# Fitting a helical minibinder to a bacterial TIR domain

A protein surface that mixes oily side chains with charged ones poses a chemical problem: a binder must cover nonpolar patches without stripping water from polar groups it cannot pair. Here that surface belongs to a Toll/interleukin-1 receptor (TIR) domain-containing protein from Bacteroidales.

Target: MPNPDIPIDDKANPNPDEMDHQVFISYSRKDSEAVRPICGILNELNVKYWIDIDGIYSGDNYKEIIGHAIKETDLVLFVSSVNSNSSKNVTKEIGLADKYGKTIIPVRLDNSPYNPKIDYDLNSIDCIDISGGNPEMYEKLRKTVRARLVISCSSTKK

Starting binder, 63 residues: MELSEEELVIILRVLSRMVHRMQQNGDFSEEYRRLLFLYYKYYPEYYKRREERRKRERKEKQQ

Backbone model:
Amino acid sequence: MPNPDIPIDDKANPNPDEMDHQVFISYSRKDSEAVRPICGILNELNVKYWIDIDGIYSGDNYKEIIGHAIKETDLVLFVSSVNSNSSKNVTKEIGLADKYGKTIIPVRLDNSPYNPKIDYDLNSIDCIDISGGNPEMYEKLRKTVRARLVISCSSTKK
Amino acid sequence: MELSEEELVIILRVLSRMVHRMQQNGDFSEEYRRLLFLYYKYYPEYYKRREERRKRERKEKQQ
């Protein structure tokens, strides 16, 4: 057996040039309270994620940055609500995720219809409905994220 | 004055690790937001240089 202290294959480690983030969370800033438990689940999974903290520097050119972040992630969580489905920025982020062939998991906060510009692409995708606050749906979210990221090796947290 | 790609990588890795650790701890304080802002400030330049370098390297290997 190879020595466990020596890396066997560089392919098991991320490319040094890549940012170490796995998930992009696309949401409306009006839904920030609902996003916190989603972040809690990602934290428990030891998943690195981008979350756009709107409001610190709104009006900056972060749209280009967010496009790059989506392109480099493995998974996009779309937090769907009446707010996000009426948001041009969120709708563009989902459109970019689809364009780049990214896996999108809709996480529903309410029963609002998807924005028409993304509706056709999303209706065939299973969603996770957390609108009722049901703990079982949050557990389904955890399982779905794990399965989609193929998290086979968790980093030891210090 | 201008940071090299290697210097940008070092800065971004440090910022990413700090941001990730704070996220793991549920720490979304003003300090977290300032670190995240710095990450967003440097990432586009790094990405641009990385893509330009990768394009040149692909051309050189194909010749």
């Amino acid at each position: 057996m190879p020595n466990p202290d020596i890396p066997i294959d560089d392919k098991a480690n991320p490319n040094p040039d890549e940012m170490d983030h796995q998930v992009f969370i696309s949401y409306s800033r009006k839904d920030s309270e609902a996003v916190r438990p989603i972040c809690g689940i990602l934290n428990e999974l030891n998943v690195k994620y981008w979350i756009d903290i709107d409001g610190i520097y709104s009006g900056d050119n972060y749209k280009e940055i967010i496009g790059h972040a989506i392109k480099e992630t493995d998974l996009v969580l779309f937090v769907s609500s009446v707010n996000s489905n009426s948001s041009k920025n969120v709708t563009k982020e989902i459109g970019l995720a689809d364009k780049y062939g990214k896996t999108i998991i809709p996480v529903r906060l309410d029963n609002s219809p998807y924005n028409p510009k993304i509706d056709y692409d999303l209706n065939s995708i299973d969603c996770i409905d957390i609108s009722g606050g049901n703990p079982e749906m949050y557990e389904k979210l955890r399982k779905t994220v794990r399965a989609r990221l193929v998290i086979s090796c968790s980093s030891t947290k210090k | 004055m201008e940071l090299s790609e290697e210097e940008l990588v070092i800065i971004l890795r440090v910022l990413s690790r700090m941001v990730h650790r704070m996220q793991q701890n549920g720490d979304f304080s003003e300090e977290y937001r300032r670190l995240l802002f710095l990450y967003y400030k440097y990432y586009p330049e790094y990405y641009k240089r990385r893509e330009e370098r990768r394009k040149r390297e692909r051309k050189e290997k194909q010749q």

All structures and binding outcomes here are computed predictions, and none comes from an assay. Each variant is made from the running best, initially the starting binder, and only improvements carry forward. Residues are the binder's unless marked as the target's.

## Variant 1

What verdict would you give Q24R with Y46R?

Prediction: Neutral; binding is flat. With or without these arginines, one on each helix, the binder finds no reliable placement, so there are no contacts to interpret.

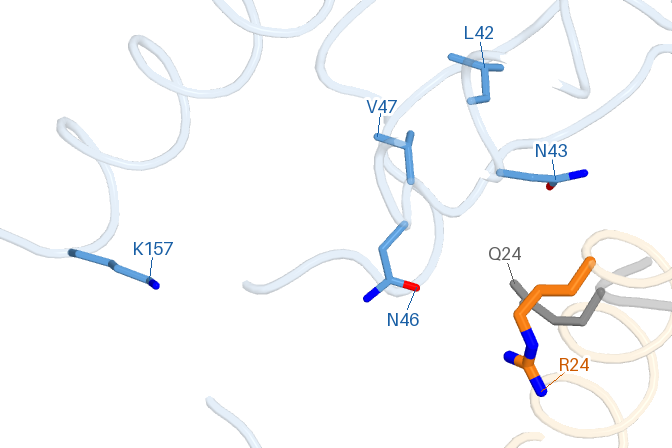
Q24R, with the old side chain gray, the new one orange, and target residues including N43 and N46 blue. Here and below, any dashes link polar atoms that lie close in one sampled model; only those that persist from model to model count as bonds in the text.

## Variant 2

After F37Y, Y39A and R53Y, does the binder bind more or less avidly?

Prediction: More avidly, and this becomes the running best. A defined pose emerges, with Y37 of helix 2 against target Y57. A39 grazes target M19 and W50, while Y53 has no steady partner. Removing bulk at 39 may let the helix approach, but no mutation is tested alone.

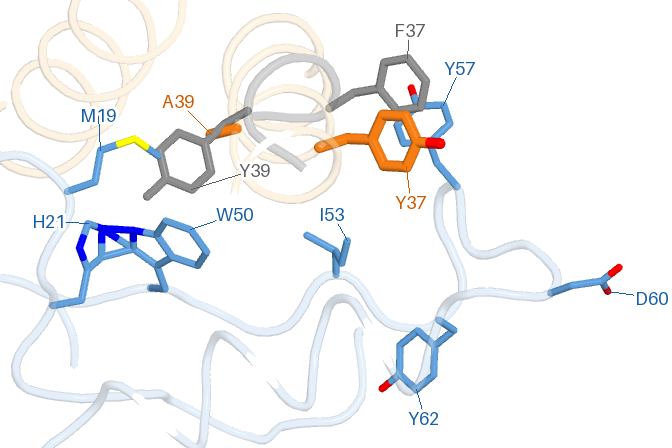
F37Y and Y39A with target M19, W50 and Y57.

## Variant 3

Should R33D, Y43F and P44D go into affinity maturation?

Prediction: No; they seem to undermine binding severely. The pose becomes uncertain. Previously Y43 lay against target M19, W50, H68 and E72, and P44 against target H68. Losing a hydroxyl or adding an acid there may outweigh relieving the repulsion between R33 and target R29.

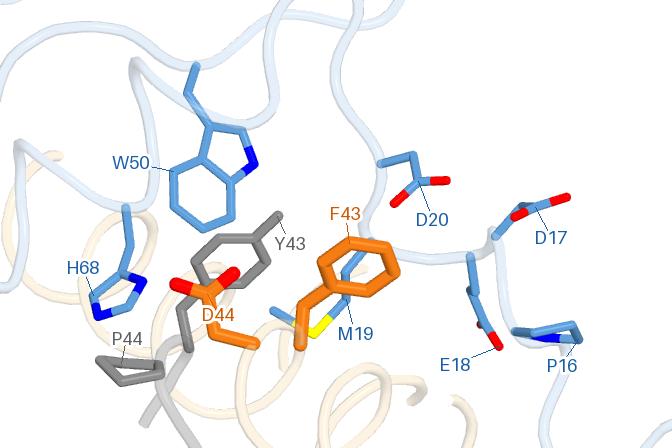
Y43F and P44D laid onto the earlier pose, with target M19, W50 and H68.

## Variant 4

A colleague expects R33E, L36N and P44S to weaken binding. Do you agree?

Prediction: No, binding is far stronger, and all three carry forward. E33 turns repulsion from target R29 into a salt bridge. N36 trades leucine's packing on target I51 and I53 for a hydrogen bond to the target I51 backbone. S44 keeps proline's contact with target H68, adds a hydrogen bond to it and touches target I65. The pose also shifts, so the credit cannot be divided.

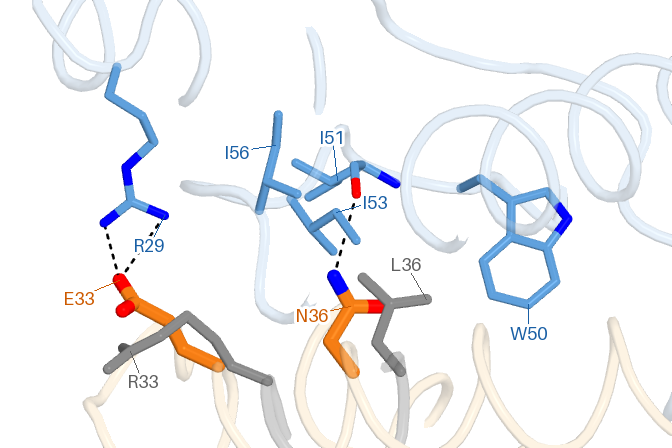
L36N and R33E with target R29, I51 and I53.

## Variant 5

Which binds more tightly, the E5N, K59G variant or the running best?

Prediction: The variant, which becomes the running best. Where E5 had no steady partner, N5 in helix 1 hydrogen-bonds to the backbone of target I6 and rests on target I8. Loop position 59 makes no lasting contact either way, so N5 is the likelier contributor.

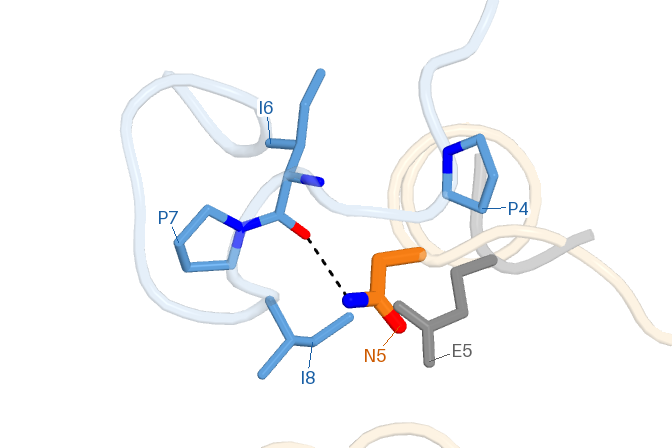
E5N with target I6 and I8.

## Variant 6

What are Y40E and K41H likely to do to binding?

Prediction: Likely diminish it greatly. No dependable pose remains. Y40, in helix 2, lay among target F24, W50, I51, I53, I65, I66 and A69 and hydrogen-bonded to the target I51 backbone, whereas K41 only brushed target I65. Burying a carboxylate in that oily pocket is probably costly.

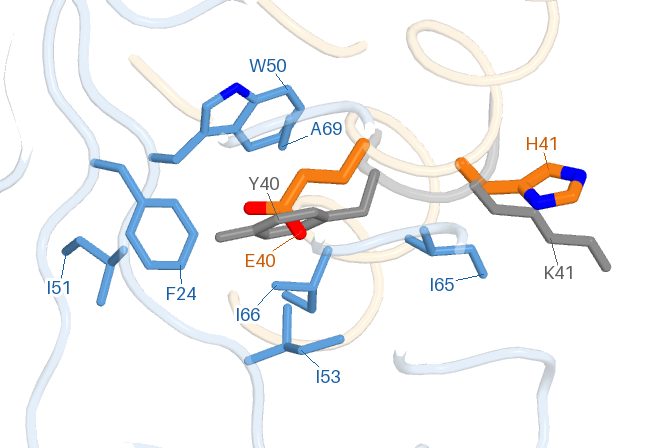
Y40E and K41H laid onto the earlier pose, with target W50, I51 and I65.

## Variant 7

What is your verdict on S4T, E6R and Y40L?

Prediction: Neutral; binding is flat, so the running best stays. L40 keeps target W50 and I53 but loses tyrosine's other contacts. T4 moves from target P4 to D5, and R6 forms a backbone hydrogen bond with target D5. Leucine may suffice, or these new contacts may offset a loss.

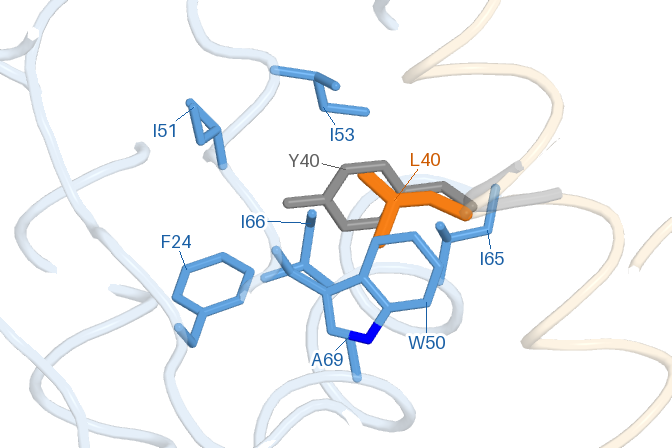
Y40L with target F24, W50 and I53.

## Variant 8

After E33Q, R34F and Y40V, is binding more or less avid?

Prediction: Much less avid. Q33 touches target R29 without the salt bridge, and F34 loses a faint contact with target Y57. V40 reaches only target W50, I53 and I65. The lost charge pair and valine's short, helix-disfavoring side chain could both matter.

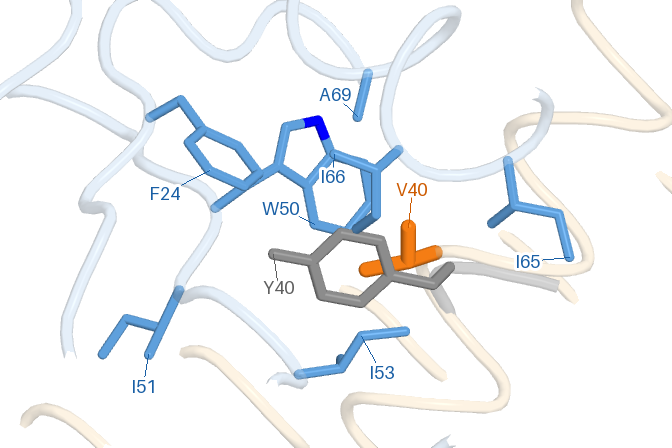
Y40V with target W50, I53 and I65.

## Variant 9

Do L12I, R13L and S44M belong in affinity maturation?

Prediction: No; they seem to weaken binding sharply. The binder has no settled placement. L12 had touched target M19, and the other mutations remove groups that made polar links: R13's salt bridge to target E18 and S44's hydrogen bond to target H68.

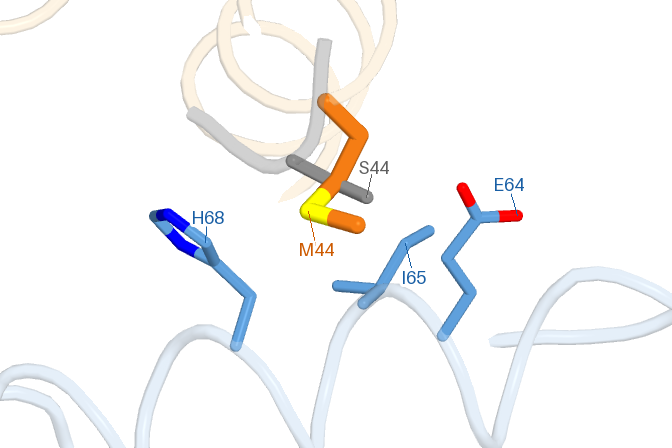
S44M with target E64, I65 and H68.

## Variant 10

A colleague expects R13Y, N36Y and Y43I to weaken binding. Do you agree?

Prediction: Yes, binding is far poorer. No clear pose survives. R13 had paired with target E18, N36 had bonded to the target I51 backbone, and Y43 had covered target W50, A69 and E72. Disturbing any of these could be responsible.

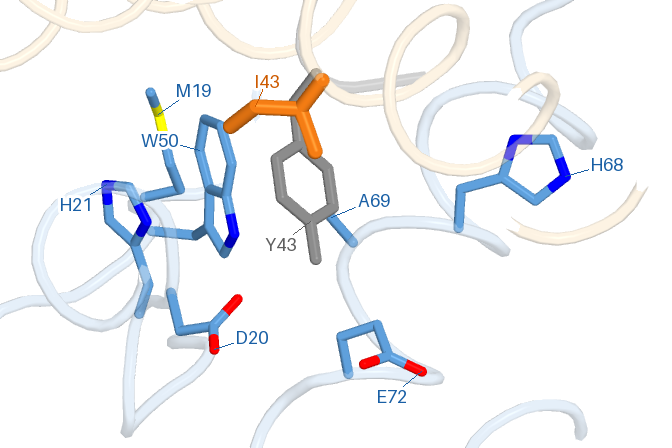
Y43I laid onto the earlier pose, with target W50, A69 and E72.

## Variant 11

Which binds more tightly, the Y47R, R49G variant or the running best?

Prediction: The running best, by far. R47 gains a salt bridge to target E72 but lacks tyrosine's hydrogen bond to target K71. G49 gives up target I8, as does Y46, and N5 loses its backbone bond. Glycine may loosen helix 2 and its hold on the target's N-terminal loop.

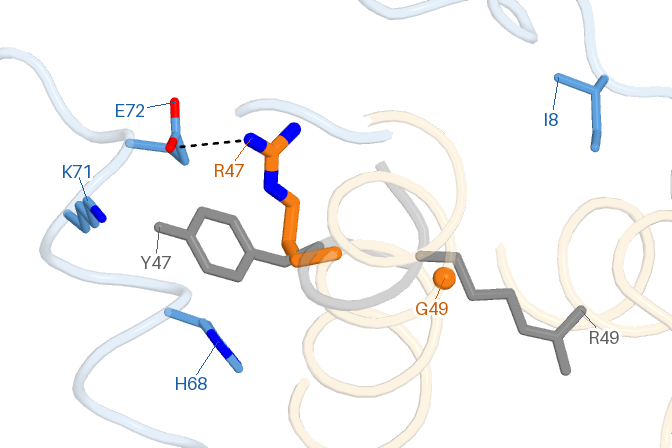
Y47R and R49G with target I8, K71 and E72.

## Variant 12

What are E33R and Y53H likely to do to binding?

Prediction: Likely diminish it. R33 again sets a positive charge beside target R29, replacing the salt bridge. Y53, which in the running best spans target P7, I8 and D9, becomes a histidine touching only target D9. Repulsion and reduced packing plausibly both contribute.

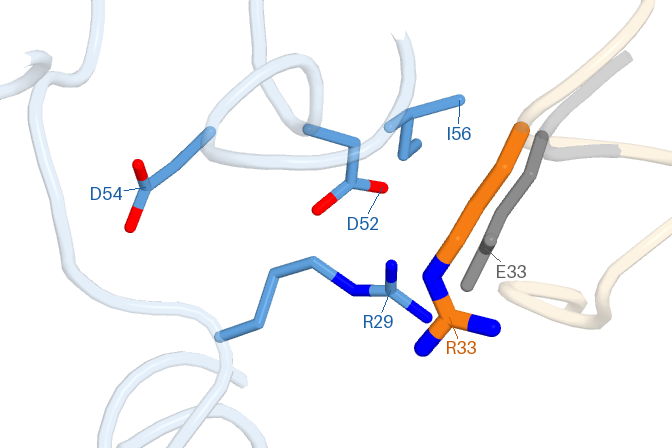
E33R with target R29, D54 and I56.

## Variant 13

How would you judge E33D, Y40L and R58G?

Prediction: Neutral; binding looks unchanged, and nothing carries forward. D33 preserves the salt bridge to target R29, suggesting that either acid serves. L40 again retains target W50 and I53, and position 58 has no steady contact before or after.

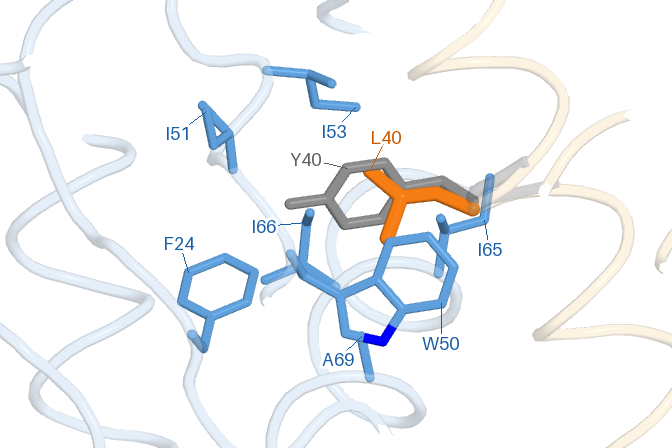
Y40L with target W50, I51 and I53.

## Variant 14

With N5D, V9I and Y40M, is binding more or less avid?

Prediction: Less avid, it seems. D5 loses the bond to the target I6 backbone, and I9 leaves target A12, N13 and M19 for target I8. M40 keeps only target W50 and I66. Methionine is nonpolar like leucine, so the helix 1 changes may share the blame.

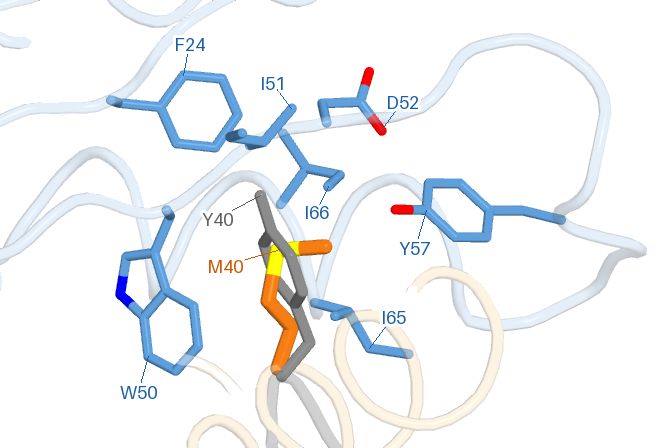
Y40M with target W50, I51 and I66.

## Variant 15

Should R34M, Y40K and Y46M enter affinity maturation?

Prediction: No; they seem to undermine binding badly. M34 settles on target Y57, but M46 loses tyrosine's hydrogen bond to target N13, and R13 parts from target E18. K40 still bonds to the target I51 backbone, which may not repay placing a charge in nonpolar surroundings.

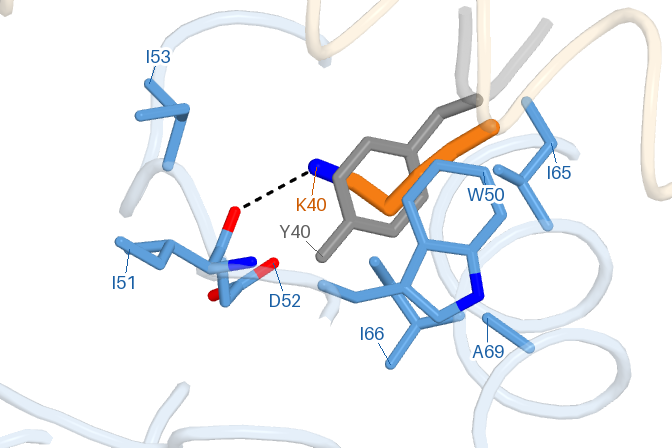
Y40K with target W50, I51 and I66.

## Variant 16

A colleague expects Q23S, N36D and R50F to weaken binding. Do you agree?

Prediction: Yes, binding is much weaker. The pose is no longer defined. Serine may be too short for Q23's hydrogen bonds to target N43 and Y49. Aspartate lacks the amide donor that N36 could offer the target I51 backbone, and phenylalanine cannot replace R50's salt bridge to target E72.

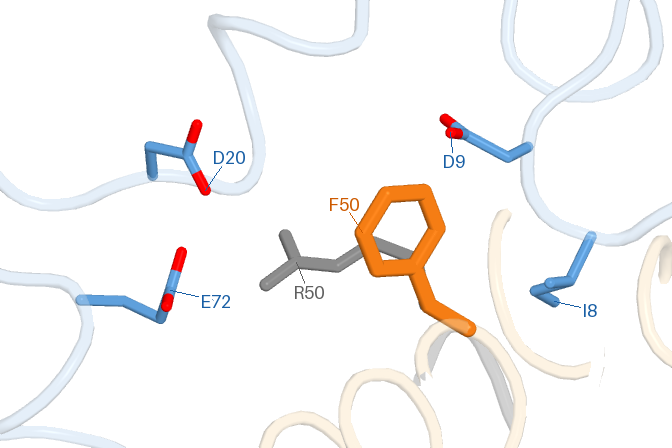
R50F laid onto the earlier pose, with target I8, D9 and E72.

## Variant 17

Which binds more tightly, the L12V, Y46K, Y53L variant or the running best?

Prediction: The running best does. The shorter V12 no longer reaches target M19, and K46 keeps target I8 but loses the bond to target N13. L53 merely skims target I8. Together, these suggest a thinner hold on the target's N-terminal region.

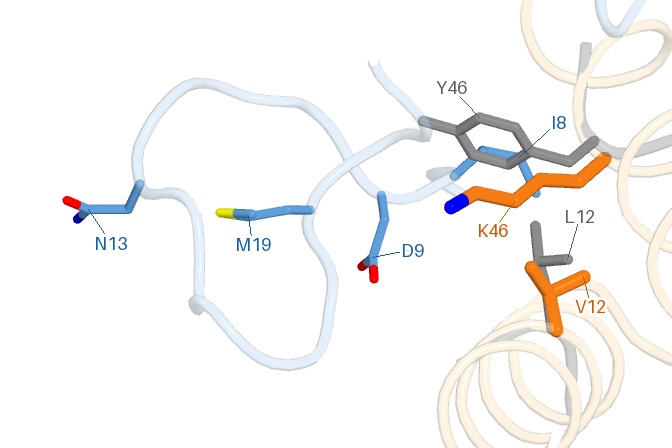
Y46K and L12V with target I8, N13 and M19.

## Variant 18

What are N5Q, Y43D and Y53F likely to do to binding?

Prediction: Likely diminish it greatly. The binder cannot be placed reliably. N5Q and Y53F are conservative changes facing the target's N-terminal loop. Y43D swaps a ring for an acid beside target W50 and E72, making it the main suspect, though an unproven one.

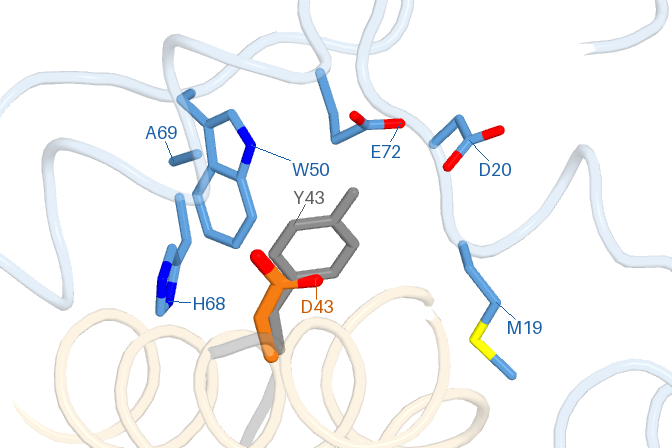
Y43D laid onto the earlier pose, with target W50, A69 and E72.

## What this target wants

The overall best is variant 5, predicted to bind far better than the start. It carries E5N, R33E, L36N, F37Y, Y39A, P44S, R53Y and K59G.

Final binder: MELSNEELVIILRVLSRMVHRMQQNGDFSEEYERLNYLAYKYYSEYYKRREEYRKRERGEKQQ

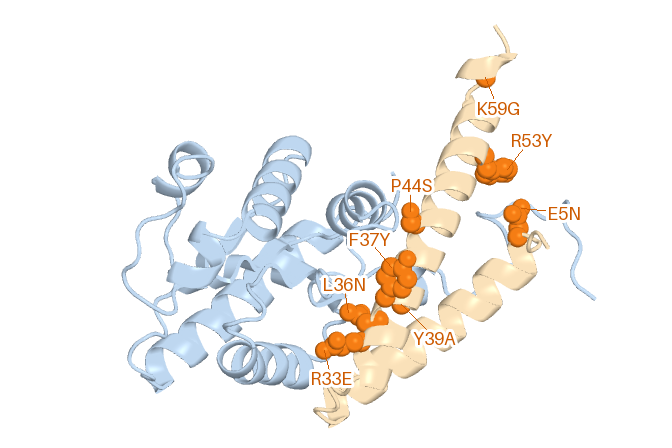
The final complex, with the target pale blue, the binder pale orange and mutated side chains as orange spheres.

Because mutations come in groups, individual preferences are inferences. The predictions favor a nonpolar center on helix 2 around target W50: a small A39, tyrosine at 43, and tyrosine at 40, where leucine appears tolerable. Around it they favor an acid at 33 for target R29, an amide at 36 for the target I51 backbone, Y37 against target Y57, and serine at 44 for target H68.

They also favor holding the target's N-terminal region through N5, V9, L12, Y46, R49 and Y53, with R13 and R50 pairing with target E18 and E72, respectively. They disfavor charge at 40, an acid at 43, a positive residue at 33, and trading away the side chains that grip the N-terminal region.